User: The target is endoribonuclease YbeY from Sulfurimonas denitrificans: MIDFDNRTSLNLHIEVIEQIASSLTNKEIELIVTDKDEMREINSAHRNIDKATDVLSFPYIEMPLSPLGSIVICSLHVEEKSKEFGHTLNDEFALLFIHGLLHLLGYDHEVDSGEMREEEARIIKEFNLPQSLIVRSEG

The starting design is an 81-residue minibinder: GRSVMQRELTLDNPDELRRMLEEIRSNDDYEVSLRWDRDTAALEVRITRGGIPQDATIRVVEAVDGRLRLRITYTADVYAS

Predicted structure:
Amino acid sequence: MIDFDNRTSLNLHIEVIEQIASSLTNKEIELIVTDKDEMREINSAHRNIDKATDVLSFPYIEMPLSPLGSIVICSLHVEEKSKEFGHTLNDEFALLFIHGLLHLLGYDHEVDSGEMREEEARIIKEFNLPQSLIVRSEG
Amino acid sequence: GRSVMQRELTLDNPDELRRMLEEIRSNDDYEVSLRWDRDTAALEVRITRGGIPQDATIRVVEAVDGRLRLRITYTADVYAS
Repeated sequence: MIDFDNRTSLNLHIEVIEQIASSLTNKEIELIVTDKDEMREINSAHRNIDKATDVLSFPYIEMPLSPLGSIVICSLHVEEKSKEFGHTLNDEFALLFIHGLLHLLGYDHEVDSGEMREEEARIIKEFNLPQSLIVRSEG
Repeated sequence: GRSVMQRELTLDNPDELRRMLEEIRSNDDYEVSLRWDRDTAALEVRITRGGIPQDATIRVVEAVDGRLRLRITYTADVYAS
């Protein structure tokens, strides 16, 4: 379900996010956790923005046998938010994954009426993640 | 922003490619055409949507022992947070 490539030293577990992903799709997801420098390079290459960001989501065209898409997560952001909010690394990792997964599923928070944030909150509750993640994810 | 994406996919046999193209073709918004690319000696499968700019191109870049390696080029919105 998740093809996980952790290019960092963070100790991250995918059991919860595999359960979340399996509840929403049958397709495989490519998941990369990388550092700030590589994230900056990827963001520059695909969006022409020469800085790191927290998550990048790359949806594939919908085809049989194709993955749903790729998600790239910045390890620095996971570490910083874990310290700032007192959440575990794995809880912050799960929040970023959910956000990226919803983009792959066609949610777009920049043009919707709150549907993506509602779905994030629903998932956080359903999978017993700390509810303080909901407050943190709202704008 | 929209970005040009490139991915590779390996199929176990030619029947999987045929089924993939049939399933894409069943979507009324999509058109599928085949073109031999003389410069690369490869079969190009072009997928267009509604006769307007192409959403995807699939290129067969290798065929060995019945397995096919595909290169897929498409445009997609890249999302950042």

Where does it sit?

Advisor: It lies along the target's strand from Asp54 to Pro59 and the loop from Tyr60 to Pro67, reaching the helical residues His46, Arg47, His99 and His103. The structures and the effect of every edit are computed, not measured. Each design edits the running best binder, initially the starting sequence.

User: What about Met5Ile, Tyr74Phe and Tyr79Met? Met5 rests on target Phe58, and Tyr74 on Pro59 and Tyr60, hydrogen-bonding to Pro59's backbone. Tyr79 pairs backbones with target Ser57 and contacts Pro59, His103 and Asp108.

Advisor: This design scores below the start and has no reliable pose. Losing the hydroxyl at 74 or the ring at 79 could matter, but the edits cannot be separated.

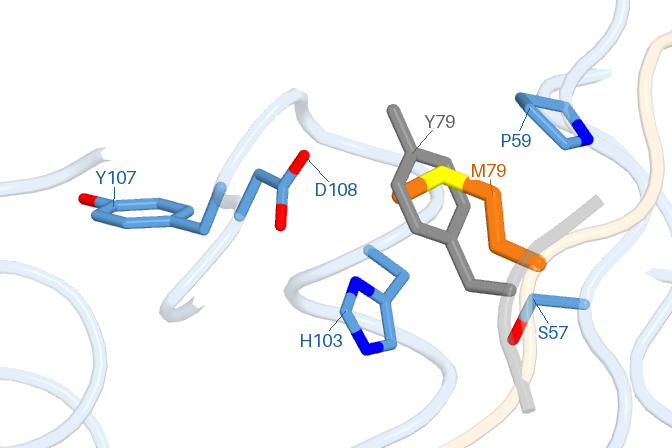
Tyr79Met near target Ser57, Pro59, His103 and Asp108, with the old side chain gray, the new one orange and target residues blue. These views use one predicted model apiece and draw its polar contacts as dashes; only those that persist from model to model count as bonds in the text.

User: And Tyr79Asp with Met20Phe? Met20, in the binder's helix, lies against target Met63, Pro64 and Leu65.

Advisor: Predicted affinity is lower, and the placement is uncertain. Aspartate at 79 may be repelled by target Asp108.

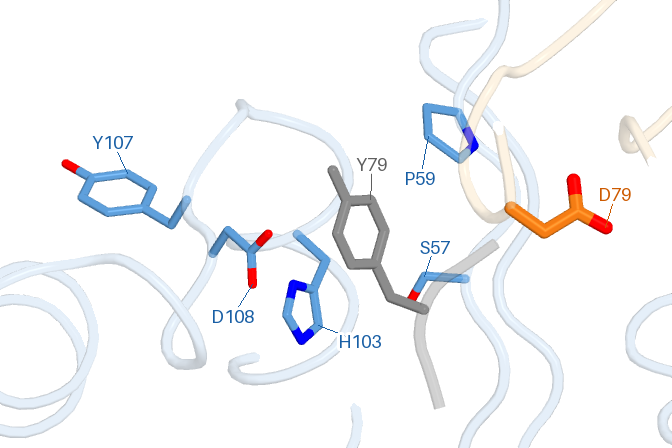
Tyr79Asp, laid onto the earlier pose, near target Pro59, His103 and Asp108.

User: Ile58Glu with Asp77Pro? Ile58 only grazes target Met63, as Asp77 does Ser57 and Pro59.

Advisor: The pair is predicted to destabilize the complex. No dependable pose emerges, though a charge beside greasy Met63 or a stiffened binder loop might be responsible.

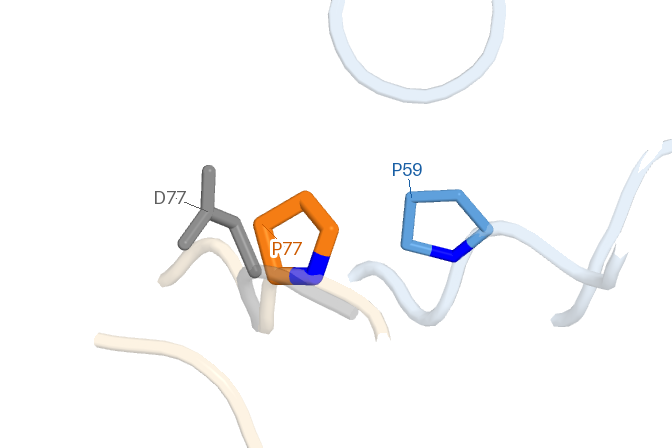
Asp77Pro beside target Pro59.

User: What if those same Met20 and Asp77 sites take Met20Tyr and Asp77Lys?

Advisor: Predicted affinity is higher, making this the running best. Tyr20 keeps methionine's contacts and hydrogen-bonds to target Pro64's backbone, while Lys77 forms salt bridges with target Asp108 and Glu110. Reversing the charge near these acids plausibly helps, though neither edit is tested alone.

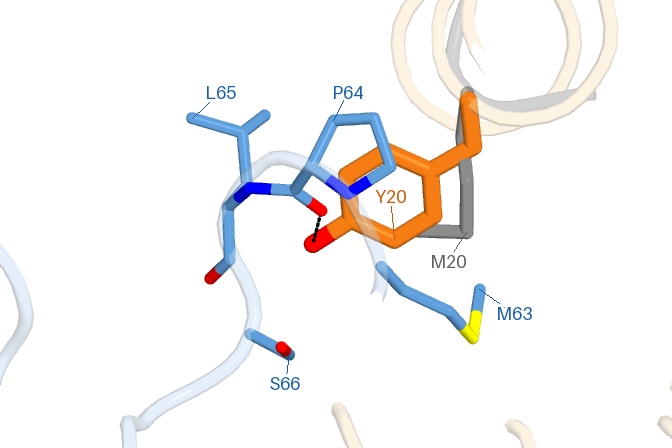
Met20Tyr against target Met63, Pro64 and Leu65.

User: How do Glu16Tyr and Ala80Leu fare? Glu16 now just brushes target Leu65, and Ala80 sits against target Arg47.

Advisor: They score below the running best. Tyr16 contacts target Leu65 and Leu80 shifts to Leu56, but binder Arg7 loses its salt bridge to Glu30, and Tyr20 and Glu23 lose loop contacts. The added bulk may displace the binder.

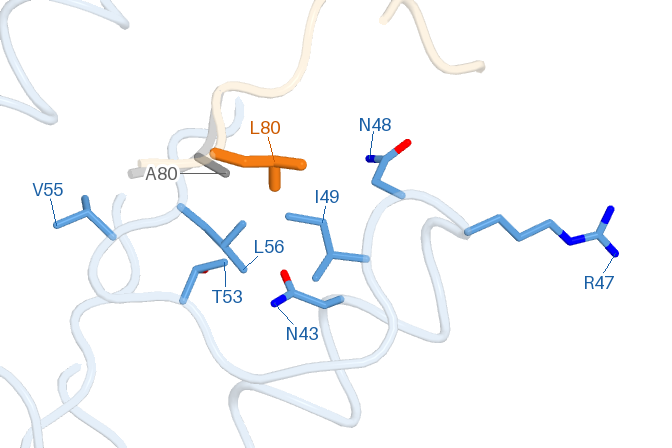
Ala80Leu among target Arg47, Thr53 and Leu56.

User: Ile47Arg and Ala76Gly? The old residues hardly reach target Met63 and Pro59, respectively.

Advisor: These are predicted to stabilize the complex and are carried forward. Binder Arg47 only skims target Ile61 and Glu62, and Gly76 has no lasting contact. Elsewhere, binder Ser3, Met5 and Arg7 gain target Phe58, Tyr60 and Pro67, while Tyr20 loses Met63 and Leu65. The benefit seems indirect.

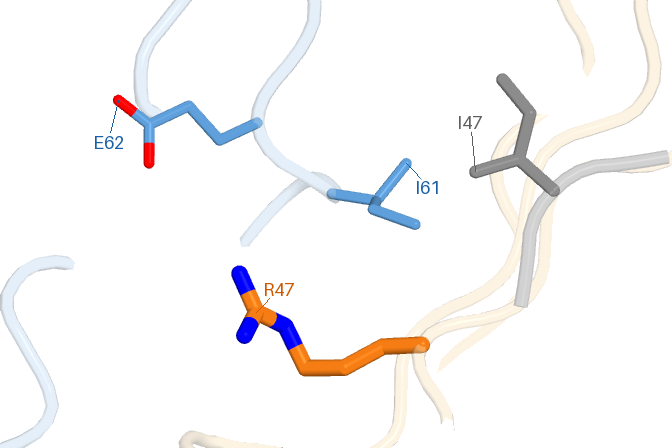
Ile47Arg near target Ile61 and Glu62, with the old binder laid onto the new pose.

User: What about Ile24Leu and Ala80Ile? Ile24 touches target Met63 and Pro64, and Ala80 still meets target Arg47.

Advisor: Predicted affinity drops. Leu24 keeps only Pro64. Ile80 reaches target Ile49, Thr53 and Leu56, but binder Ser81 loses its backbone hydrogen bond to Thr53. A large residue at 80 may unseat the binder's tail.

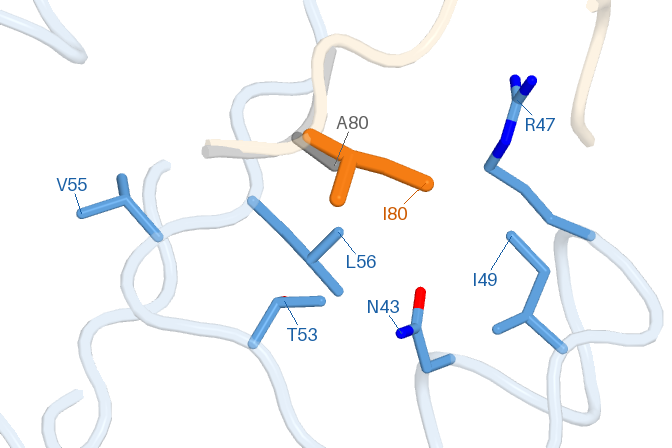
Ala80Ile among target Arg47, Ile49, Thr53 and Leu56.

User: Ile58Phe with Val78Ala? Ile58 now leans on target Met63, and Val78 on target Arg47 and Phe58.

Advisor: The design scores below the running best. Both residues keep their partners, but binder Val45 and Ala56 lose Met63. Phenylalanine may crowd that methionine, or alanine may fill its own site too loosely.

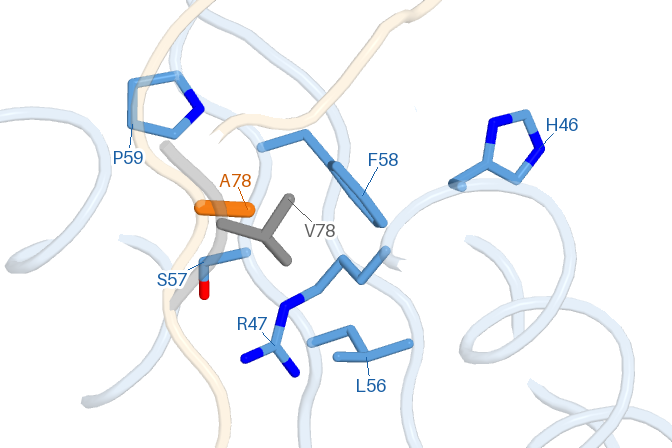
Val78Ala near target His46, Arg47 and Phe58.

User: And Val4Pro, Leu9Val and Asp37Glu? Val4's backbone hydrogen-bonds to target His46, Leu9 touches target Leu65, and Asp37 has no stable partner.

Advisor: Predicted affinity rises, so this becomes the running best. Pro4 settles on target Phe58, Val9 keeps Leu65, and Glu37 remains unengaged. The backbones of binder Arg2 and Met5 gain hydrogen bonds to target Arg7 and Tyr60, and binder Arg7 pairs with Glu28. Proline may help order the N-terminus, although no edit is isolated.

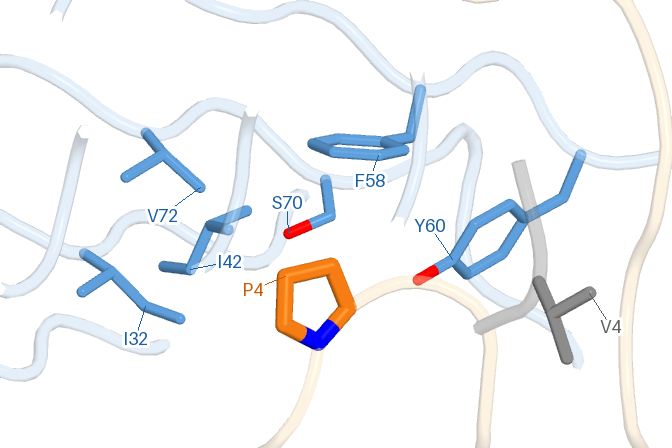
Val4Pro near target Phe58, Tyr60 and Val72, with the old binder laid onto the new pose.

User: Ala56Thr and Lys77Leu? Ala56 contacts target Met63, and Lys77 has its salt bridge to Asp108.

Advisor: Predicted affinity is far lower. Thr56 makes only glancing contact with target Ile61, as Leu77 does with Ser57 and Pro59, and binder Ile24 loses Met63. The missing charge pair and disturbed packing probably both contribute.

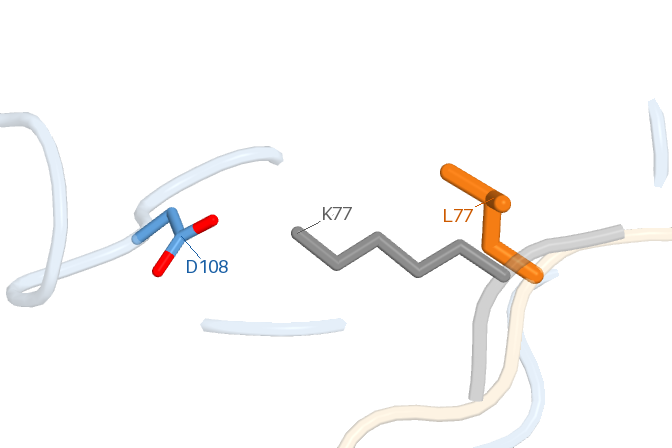
Lys77Leu near target Asp108.

User: What do Val9Leu and Tyr20Leu do? Both old residues touch target Leu65, and Tyr20 also covers Pro64.

Advisor: The design scores about level with the running best, which stays. Leu9 keeps Leu65 and Leu20 keeps only Pro64, suggesting that these positions accept different hydrophobic shapes.

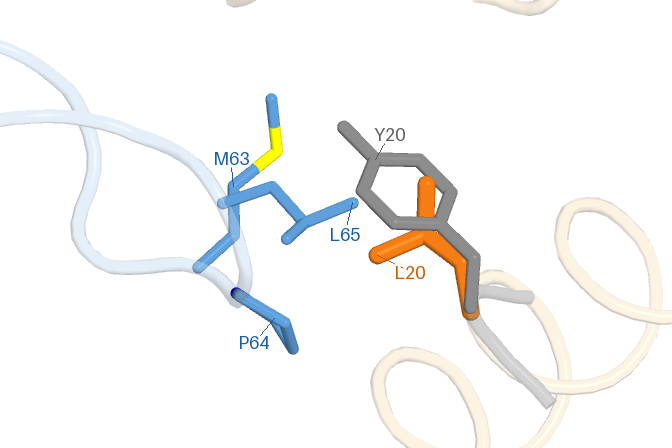
Tyr20Leu beside target Met63, Pro64 and Leu65.

User: Arg7Asn, Ile58Met and Tyr74Val? Binder Arg7 bridges target Glu28 and Glu30, hydrogen-bonds to Leu65's backbone and touches Pro67. Ile58 meets target Met63, while Tyr74 lies on Tyr60, Ile61 and Ser66, hydrogen-bonding to that serine.

Advisor: They are predicted to destabilize the complex greatly. Met58 keeps Met63, but Asn7 merely rests on target Tyr60 and Pro67, and Val74 retains only Tyr60. The shorter side chains give up salt bridges and hydrogen bonds, the likely cost.

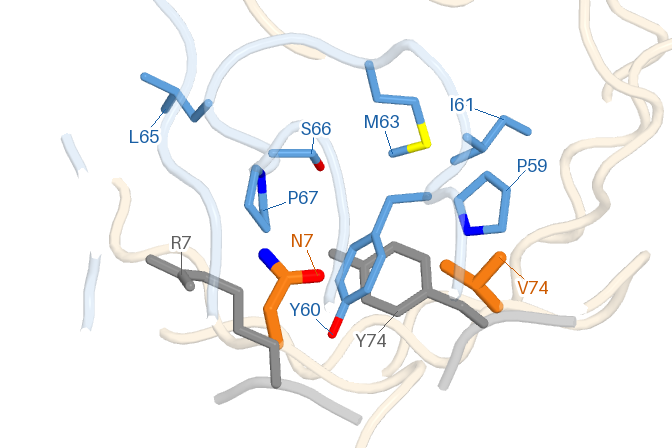
Arg7Asn and Tyr74Val around target Tyr60, Ile61, Ser66 and Pro67.

User: How about Val78Ile and Tyr79Arg? Val78 sits on target Arg47 and Phe58, and Tyr79 on Pro59, His103 and Asp108.

Advisor: Predicted affinity is lower. Ile78 adds target His46. Arg79 keeps the backbone pairing with Ser57 and forms a salt bridge to Asp108, but leaves Pro59, and binder Lys77 loses its own bridge. The positive side chains may compete for the same acid.

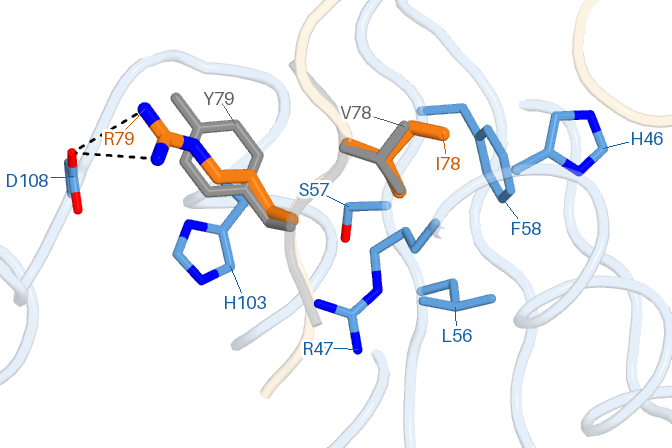
Val78Ile and Tyr79Arg near target His46, Arg47, Phe58, His103 and Asp108.

User: Met5Arg, Ala56Leu and Ser81Asn? Met5 contacts target His46, Phe58 and Tyr60, and Ala56 meets Met63. Ser81 hydrogen-bonds through its backbone to target Thr53, Asp54 and Val55, and also bonds to His99.

Advisor: This scores below the running best. Arg5 keeps its backbone bond to target Tyr60 but no longer packs there, and Leu56 adds Ile61. Asn81 hydrogen-bonds to Asp54 and His99 but loses the backbone pairing, which may loosen the binder's terminal strand.

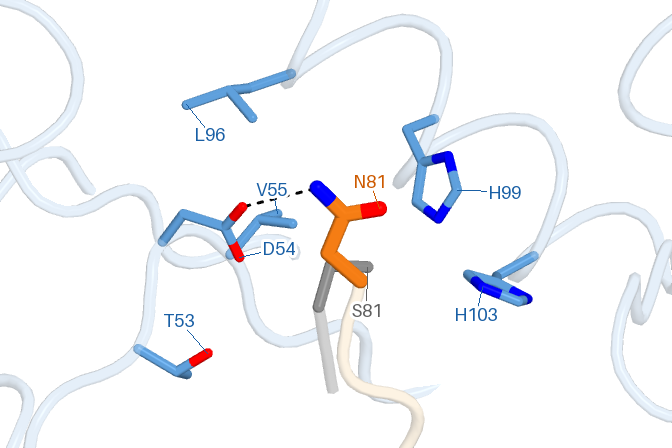
Ser81Asn among target Thr53, Asp54, Val55 and His99.

User: Ala56Trp, at the target Met63 contact, with Tyr79Gln, at the Pro59 and His103 contact?

Advisor: Predicted affinity falls sharply, and no trustworthy pose remains. Tryptophan may be too large for alanine's place, and glutamine lacks tyrosine's flat packing surface.

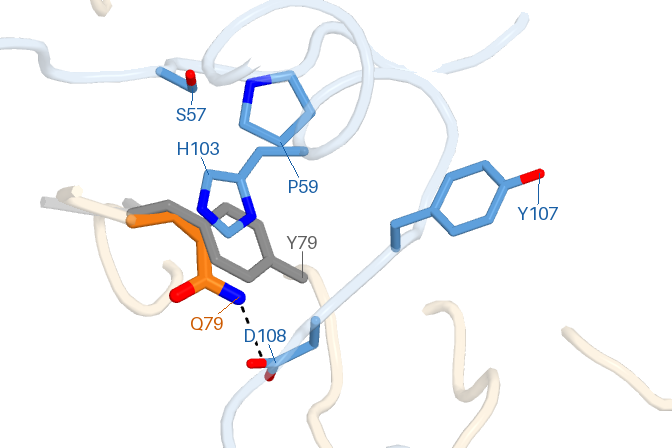
Tyr79Gln near target Ser57, Pro59, His103 and Asp108.

User: Arg7Tyr and Arg46Trp? Binder Arg7 holds target Glu28 and Glu30, whereas Arg46 scarcely meets Ile61.

Advisor: The pair scores far below the running best. Tyr7 lies on target Tyr60, Ser66 and Pro67 without salt bridges, and Trp46 stays peripheral. Binder Val45 and Ala56 also lose Met63. As with asparagine, packing at position 7 apparently cannot replace charge.

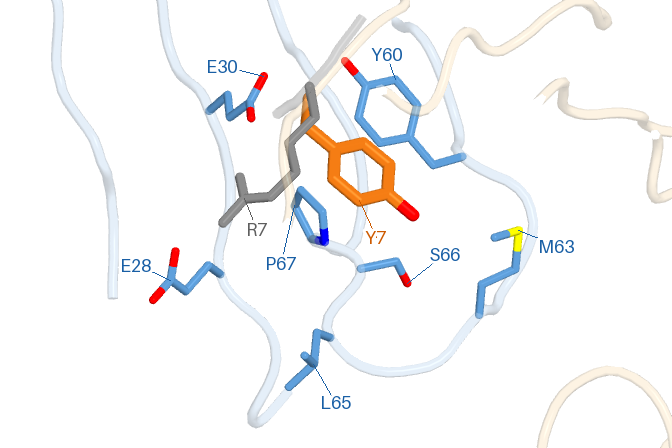
Arg7Tyr near target Glu28, Glu30, Tyr60, Ser66 and Pro67.

User: And Ile24Phe, Gln54Asn and Val78Phe? Ile24 touches target Met63 and Pro64, Gln54 touches Ile61, and Val78 touches Arg47 and Phe58.

Advisor: These are predicted to destabilize the complex. Phe24 keeps its partners, Asn54 switches to a hydrogen bond with target Pro59's backbone, and Phe78 adds His46 and Leu56. However, binder Arg7 loses Glu28 and Val9 loses Leu65, so the larger rings may shift the binder.

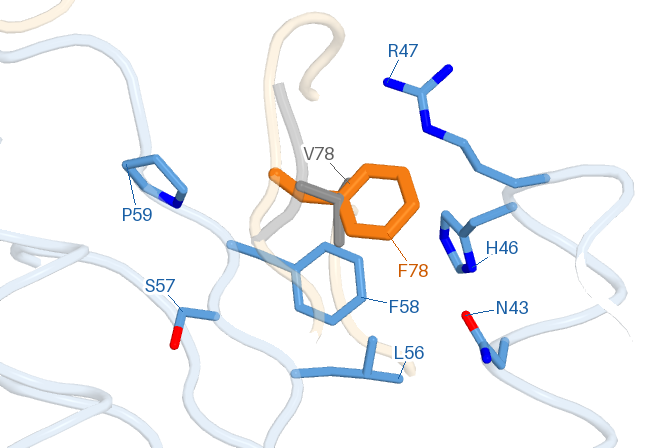
Val78Phe among target His46, Arg47, Leu56 and Phe58.

User: Which design is best overall?

Advisor: The one carrying Val4Pro, Leu9Val, Met20Tyr, Asp37Glu, Ile47Arg, Ala76Gly and Asp77Lys. Its modelled interface is confident, and its predicted affinity is far higher than the start's.

Its sequence is: GRSPMQREVTLDNPDELRRYLEEIRSNDDYEVSLRWERDTAALEVRRTRGGIPQDATIRVVEAVDGRLRLRITYTGKVYAS

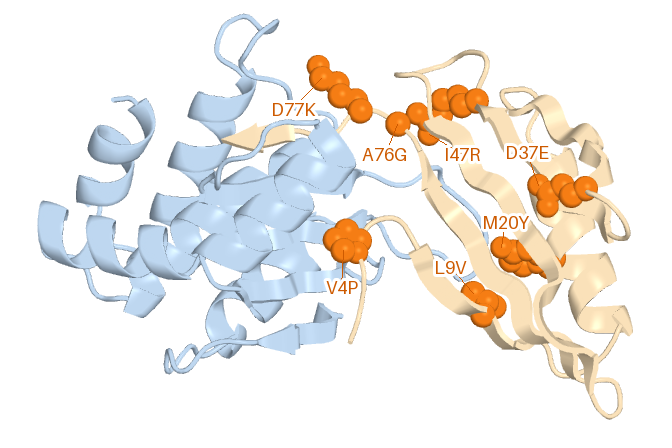
The final complex, with the target pale blue, the binder pale orange and side chains that differ from the start as orange spheres.

User: What does this target want from a binder?

Advisor: The predictions favor positive side chains facing its acids: binder Arg7 at target Glu28 and Glu30, and Lys77 at Asp108. They favor a terminal strand that pairs backbones with target Asp54, Val55 and Ser57, with tyrosine at binder position 79 against Pro59 and His103, and small residues at 80 and 81.

Target Phe58 takes nonpolar cover from binder Pro4, Met5 and Val78. The target's Tyr60 to Leu65 stretch suits binder Tyr74 and a snug hydrophobic surface of Ile24, Val45, Ala56, Ile58 and Ile72, with some latitude at 9 and 20.

The predictions argue against removing those positive charges, replacing Tyr74 or Tyr79, enlarging 56 or 80, and resizing Val78. Every design changes several residues at once, so these preferences remain inferences.